# Side-chain replacements in a minibinder against YcnK

The target is the putative HTH-type transcriptional repressor YcnK from Brochothrix thermosphacta.

Target sequence: MLKEERHKLILNELDATGLFDLKAFSRAYEMSEMTLYRDLQYLETTGKLIRISGGAKLLPIDSCVVCHKQPQSKRQRITLHLISGVEKKACCAHCALIYLEKHMKEVQQILGTDFLMDTTVNVKRANFVIGANLPHFCCDPSVYLFSECKIATQFTKGFGGRVLSLEKAIEEVSEVMSCCKHTKK

Starting binder: SNAYYKHFENFDDDEDLQETFNLLMKYMPEEYLELLEMAKKEGPPKYHEKADRLIEKARKIIEEQNQ

Co-folded model of the target and the binder:
Amino acid sequence: MLKEERHKLILNELDATGLFDLKAFSRAYEMSEMTLYRDLQYLETTGKLIRISGGAKLLPIDSCVVCHKQPQSKRQRITLHLISGVEKKACCAHCALIYLEKHMKEVQQILGTDFLMDTTVNVKRANFVIGANLPHFCCDPSVYLFSECKIATQFTKGFGGRVLSLEKAIEEVSEVMSCCKHTKK
Amino acid sequence: SNAYYKHFENFDDDEDLQETFNLLMKYMPEEYLELLEMAKKEGPPKYHEKADRLIEKARKIIEEQNQ
């Protein structure tokens, strides 16, 4: 079976049912699980699916590019415009920072909303509040986005946390997301 | 972990908390009221009376702004 034909069959099953069972498909079409695993790795890069244990699932159009959850609030949602012309969403500034850590050079523009003023913010030039003692948004740690440093600073006086630049915020979020100990030696 | 119920507990004695309240009431009064109500709901019950006092203060300010 040709690679393009195989990929169409995988995507058709996803579109029909929302799920892809790797072992069942491997048996039905007499294909190696390794071949299908590589196909799912490639197709995941297209943004239409996410790999899960035993296969893949269809991603909804507005799902977060990082955590794959549906956004809880349009006010928190981040829009990424890639140099390729593709548009992606992050459910919040936390996931936007994770995406930027890996893909900064691919992102032409990234827009969010100032938490306080409800105005459009260029995420690359924003102020990030992390560690504020408020109810969680969709991700831990919750990240609050501000256009002005003075306003972010005053917010932290009331709710705790730290005001960070983009580079420091990326470092902070990446360190927290590392659940496994990393041994350099 | 203590910042939002600290906001309710120490408000009368903490100028930074009062300035934060005034700032948020200036720029996002309705959203801040919702945030205060959410913080009350998620916080320890022993702070609910102080939270209600601050929520009522915010409601009065919003009513005055709408007149």

Every structure and binding outcome here is a computational prediction, not a measurement.

## 1. Y27L and M38F

Binder Y27, in helix 1, rests against target L116 and M117, while binder M38, in helix 2, lies on target P135. Set against the starting design, the variant is a weaker predicted binder and is dropped. It has no reliable docking arrangement. Leucine may cover the greasy target loop less well than a ring does, but either replacement could be responsible.

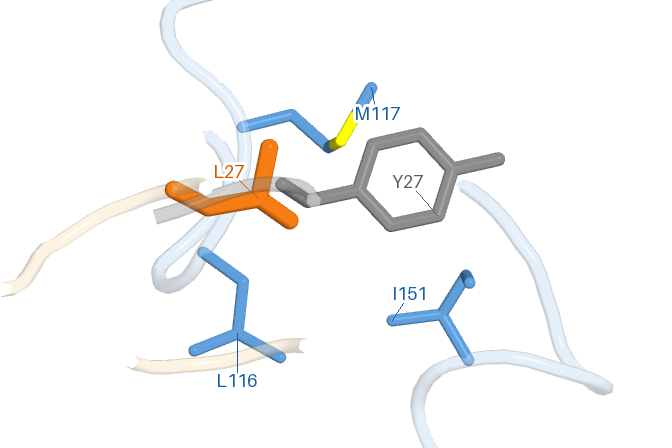
Y27L beside target L116, M117 and I151, with the old side chain gray, the new one orange and target residues blue. In every panel, a dashed line is a polar contact in that particular model; the text goes by what most predictions agree on, which may be fewer bonds.

## 2. A3P and E31F

A3, in the binder's opening loop, contacts target N133 and F159. E31, in helix 2, grazes target R75. The pair is worth a look, because it improves predicted binding, and the variant becomes the working design.

P3 only brushes N133, while F31 settles against target F115. Binder M28 gains contact with R75, and binder T20 loses its hydrogen bond to the target G158 backbone. The aromatic pairing may help, as may a loop stiffened by proline.

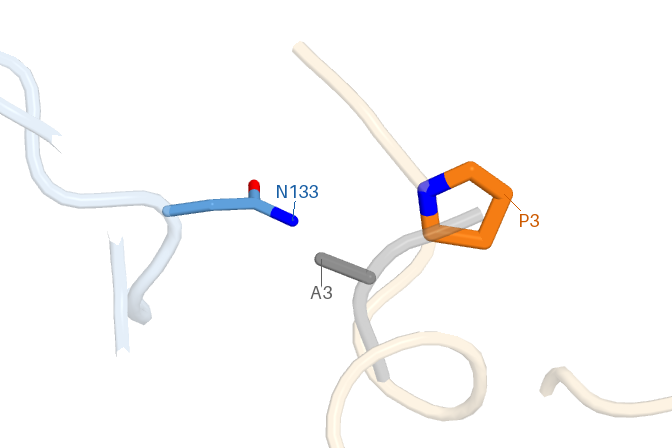
A3P near target N133, with the old binder overlaid on the new pose.

## 3. F31E and E34K

Both positions lie in binder helix 2, where F31 touches target F115 and E34 makes no lasting contact. In this variant, the predicted interaction is greatly weakened, so the working design stays. No dependable complex emerges. Losing the ring may hurt, but the starting design docked with E31, so the charge reversal at 34 or the retained P3 may also matter.

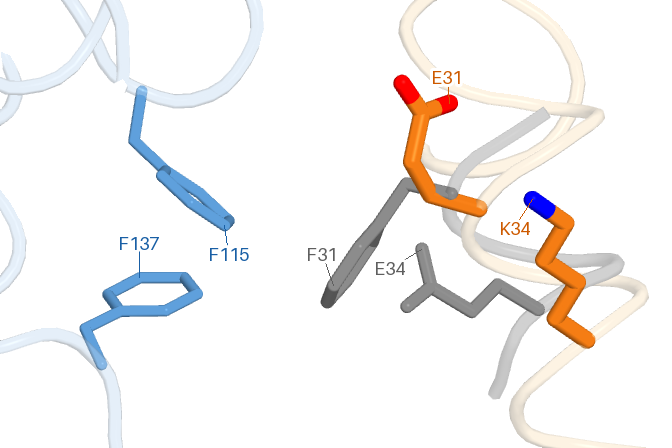
F31E and E34K with target F115 and F137.

## 4. N2S and D16N

Binder N2, in the opening loop, has no regular partner. D16, in helix 1, makes a backbone hydrogen bond to target Q154 and leans on target K157. The variant is predicted to bind about as well as the working design and is not adopted.

N16 keeps both contacts, S2 hydrogen-bonds to target N133, and binder F21 reaches target F159. The negative charge at 16 seems dispensable here, unless those additions mask its loss.

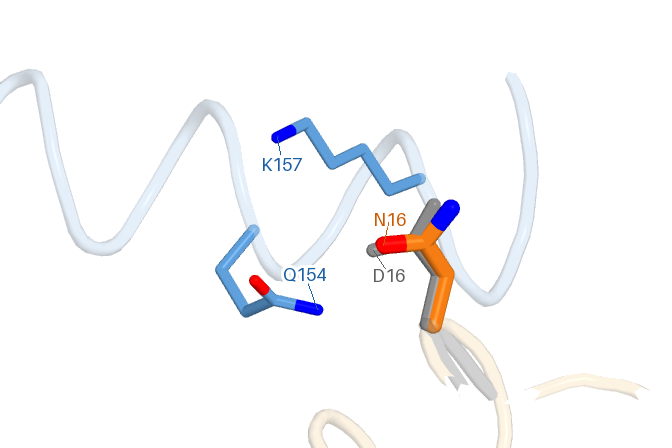
D16N beside target Q154 and K157.

## 5. D16A and L35I

Binder D16 meets target Q154 and K157, and L35, in helix 2, nestles among target L134, P135 and F159. These replacements impair predicted binding and are discarded.

A16 retains both contacts, and binder Y4 gains a hydrogen bond to the L134 backbone, but I35 touches only L134. Isoleucine branches closer to the backbone and may fit this nonpolar patch less well, although D16A could contribute.

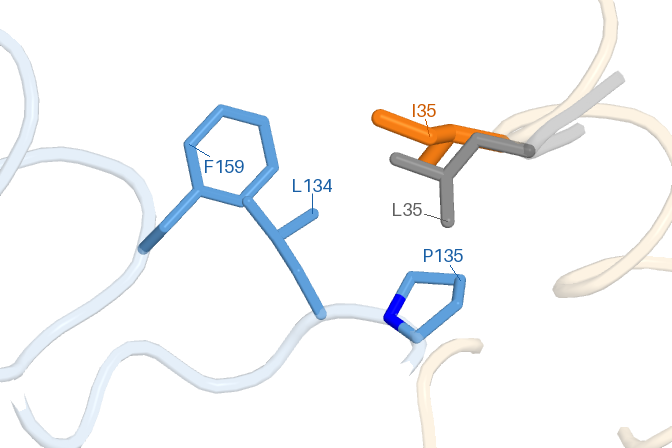
L35I with target L134, P135 and F159.

## 6. F31E and Q65L

Binder F31 sits against target F115, whereas Q65, in helix 3, has no consistent target contact. The modelled interaction is much weakened, and the working design stands. The variant cannot be placed with confidence. F31E is shared with variant 3, suggesting that the ring matters in these settings, though neither tests it alone.

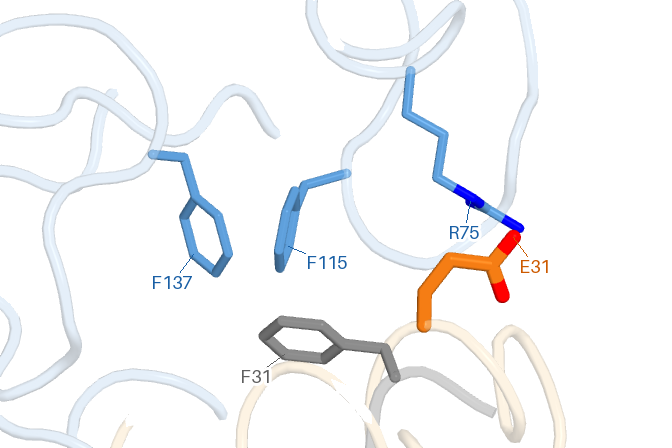
F31E near target R75, F115 and F137.

## 7. T20K and M28A

T20, in binder helix 1, hydrogen-bonds to target Q154, including its backbone, and touches G158 and F159. M28, in the following loop, contacts target R75, F115 and L116. Against the working design, the variant is a far weaker predicted binder and is rejected.

Its position on the target is uncertain. Lysine may be too long for a site so close to the target helix, and alanine gives up most of methionine's nonpolar surface.

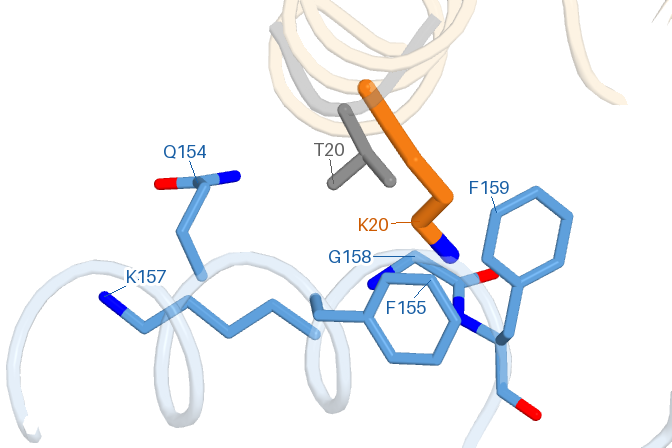
T20K overlaid on the earlier pose, with target Q154, K157, G158 and F159.

## 8. L23E and F31H

L23, in binder helix 1, lies against target Q154, and binder F31 against target F115. Together the replacements sharply impair predicted binding, so neither is kept. No trustworthy binding mode appears. Both make the contact face more polar, which may raise the cost of burying it.

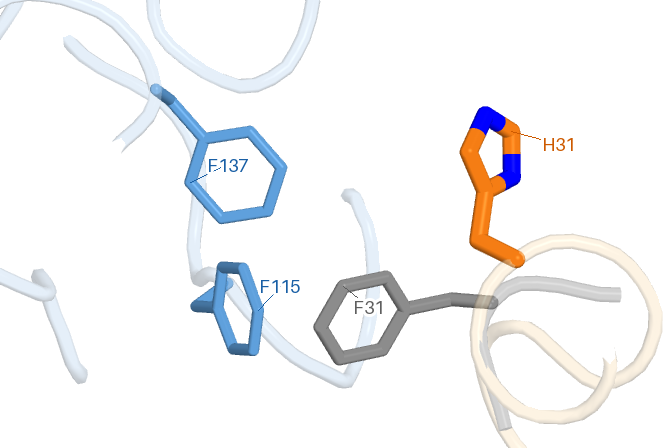
F31H overlaid on the earlier pose, near target F115 and F137.

## 9. H7Y and Y27T

H7, in the binder's opening loop, skims target G158 and F159, while binder Y27 covers target L116 and M117. The predicted interaction is weakened, and the working design is unchanged.

Binder Y7 and F21 now meet F159, and T27 makes hydrogen bonds to target R75 and the L116 backbone. However, binder T20, L23 and M28 lose contact with target G158, Q154 and L116, respectively. The polar links probably do not repay the lost packing.

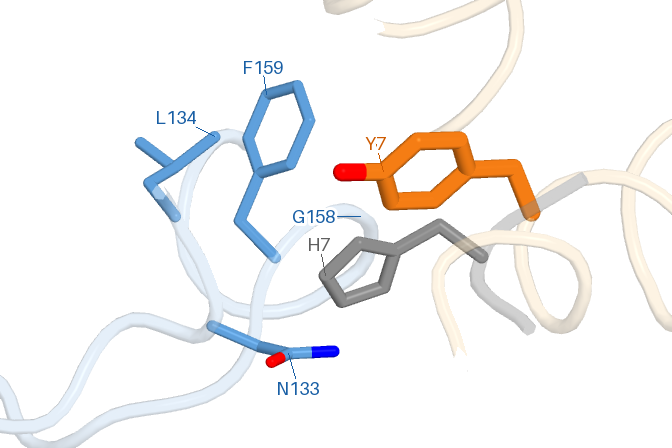
H7Y with target N133, L134, G158 and F159.

## 10. P3N and H7P

In the binder's opening loop, P3 lightly touches target N133, and H7 target G158 and F159. The variant is expected to bind more weakly than the working design and is set aside.

N3 forms a backbone hydrogen bond to N133, P7 grazes G158, and binder F21 gains F159. These contacts do not explain the decline. Moving the proline may bend the loop unfavorably.

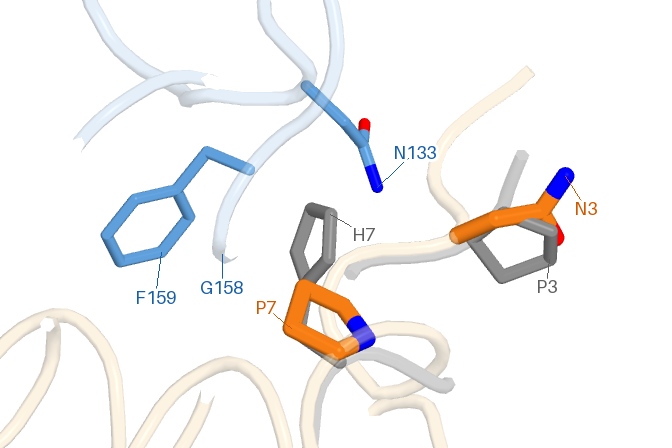
H7P and P3N near target N133, G158 and F159.

## 11. F31E and L35R

In binder helix 2, F31 contacts target F115, and L35 contacts target L134, P135 and F159. The combination is worth a look, because it improves predicted binding, and it becomes the working design.

E31 has no stable partner, and R35 only brushes P135. Binder S1 gains a backbone hydrogen bond to target N133 and P3 reaches F159, while binder Y4 leaves N133 and M28 leaves target R75. The contacts offer little explanation. E31 and R35, one helical turn apart, could stabilize the binder by pairing their charges, which might be why F31E fares differently here than in variants 3 and 6.

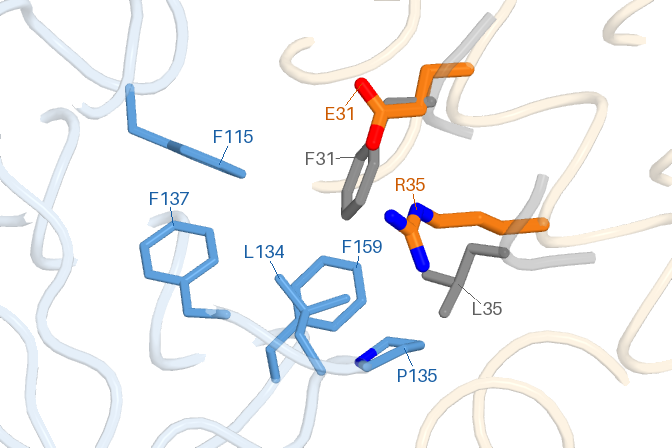
L35R and F31E with target F115, L134, P135 and F159.

## 12. Y4F and T20Y

Binder Y4, in the opening loop, rests on target L134 and F159. Binder T20 hydrogen-bonds to target Q154 and sits against G158 and F159. The computed interaction is severely weakened, so the working design stays.

The prediction settles on no credible complex. Y4F removes only a hydroxyl, so crowding by Y20 is the likelier cause, in line with the result for lysine there.

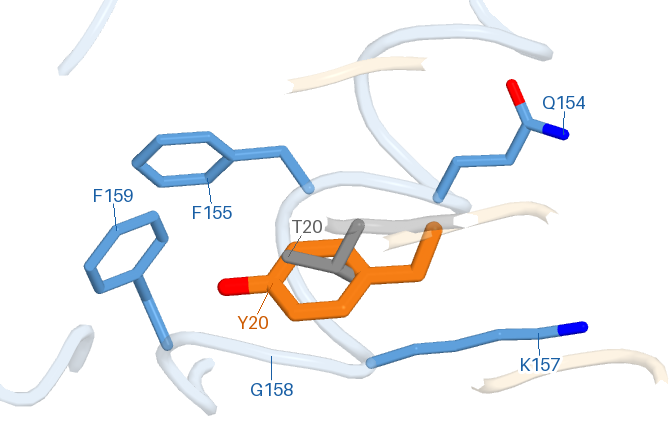
T20Y among target Q154, F155, K157, G158 and F159.

## 13. N10I

N10, in the binder's opening loop, has no persistent target contact. Set against the working design, the variant is a stronger predicted binder and takes its place.

The binder repositions, bringing I10 and F11 against target K157. Binder Y4 hydrogen-bonds to target N133, and T20 presses against target Q154. Binder S1 and P3 release N133, and P3 also leaves target F159. The gain belongs to this single replacement, perhaps because isoleucine suits the nonpolar stem of the lysine.

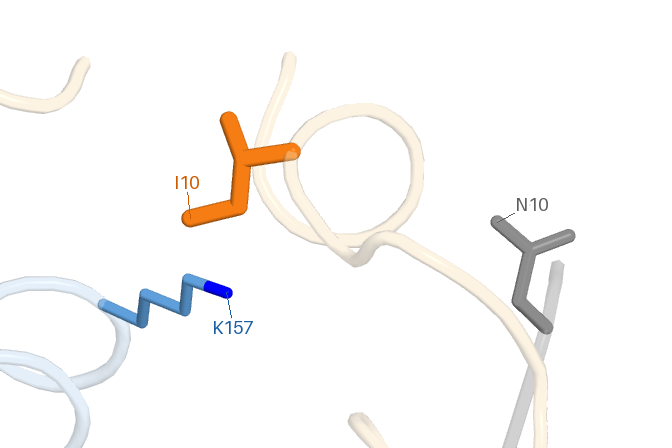
N10I beside target K157, with the old binder overlaid on the new pose.

## 14. D12E and M28N

Binder loop residue D12 forms a salt bridge with target K157, and binder M28 lies among target F115, L116, L134 and F159. The pair badly impairs predicted binding and is not carried forward. Docking becomes unreliable. D12E preserves the charge, so the stronger suspect is a short, polar asparagine in a hydrophobic cluster.

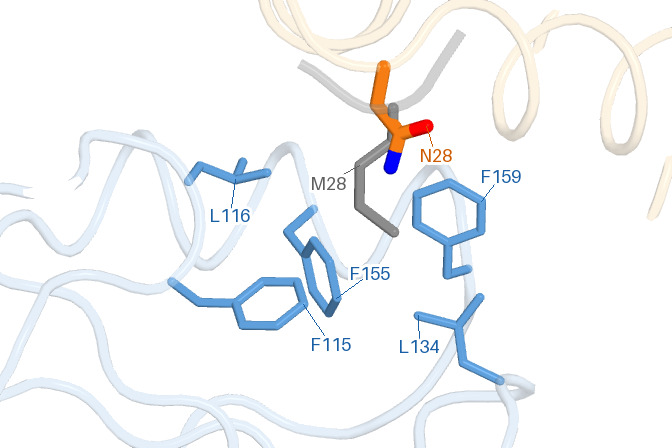
M28N overlaid on the earlier pose, with target F115, L116, L134 and F159.

## 15. F11Y and R35E

Binder loop residue F11 leans on target K157. Binder R35 now lies against target G158 and hydrogen-bonds to its backbone. The predicted interaction is greatly weakened, and the working design is retained.

The binder moves. E35 touches and hydrogen-bonds to target H136, and binder S1 and P3 return to target N133. Binder I10 and Y11 are off K157, and the Y4 bond to N133 and T20 packing against Q154 disappear. Glutamate cannot donate a hydrogen bond to a backbone carbonyl and may repel binder E31, though F11Y could share the blame.

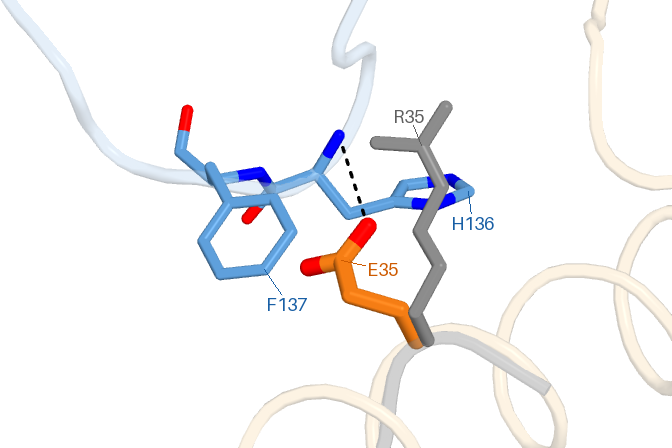
R35E near target H136 and F137, with the old binder overlaid on the new pose.

## 16. E19F and Y27R

In binder helix 1, E19 glances off target K150 and Q154, while Y27 still covers target L116 and M117. The variant is a much weaker predicted binder than the working design and is dropped. No convincing bound arrangement results. Charged arginine probably suits the nonpolar loop poorly, although F19 may also interfere.

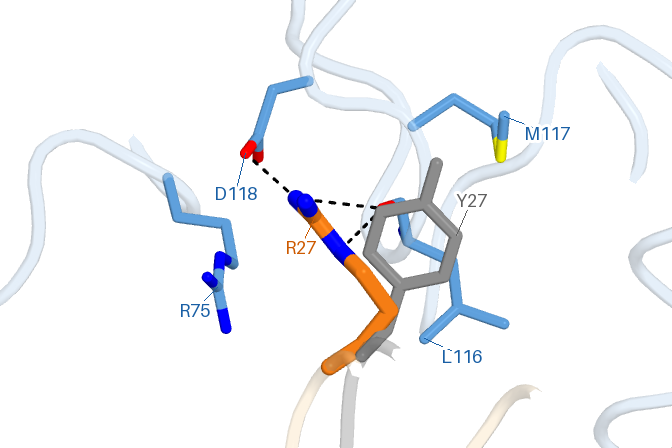
Y27R near target R75, L116, M117 and D118.

## What the predictions favor

The best design overall is variant 13, carrying A3P, N10I and L35R, with position 31 back to glutamate. Its interface is modelled with confidence, and it is predicted to bind far better than the start.

Final binder: SNPYYKHFEIFDDDEDLQETFNLLMKYMPEEYLERLEMAKKEGPPKYHEKADRLIEKARKIIEEQNQ

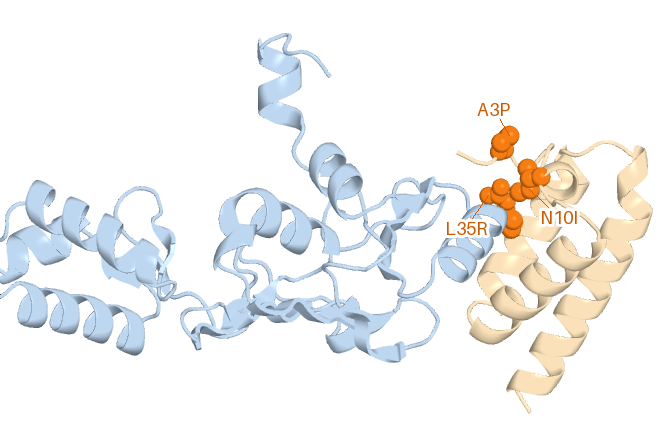
The final complex, with the target pale blue, the binder pale orange and side chains that differ from the start as orange spheres.

The predictions favor nonpolar coverage of target F115, L116, M117, I151, L134 and F159, supplied by binder L23, L24, Y27, M28 and Y32. They also favor surrounding target K157 with hydrophobic I10 and F11 and acidic D12 and D16. Small T20 fits against target Q154, Y4 hydrogen-bonds to target N133, and R35 bonds to the target G158 backbone. Position 31 depends on context, with glutamate faring well alongside R35.

The predictions argue against large residues at 20, charge at 23, losing the ring at 27, short side chains at 28, and glutamate at 35. All these warnings come from paired replacements, so only the benefit of N10I is isolated.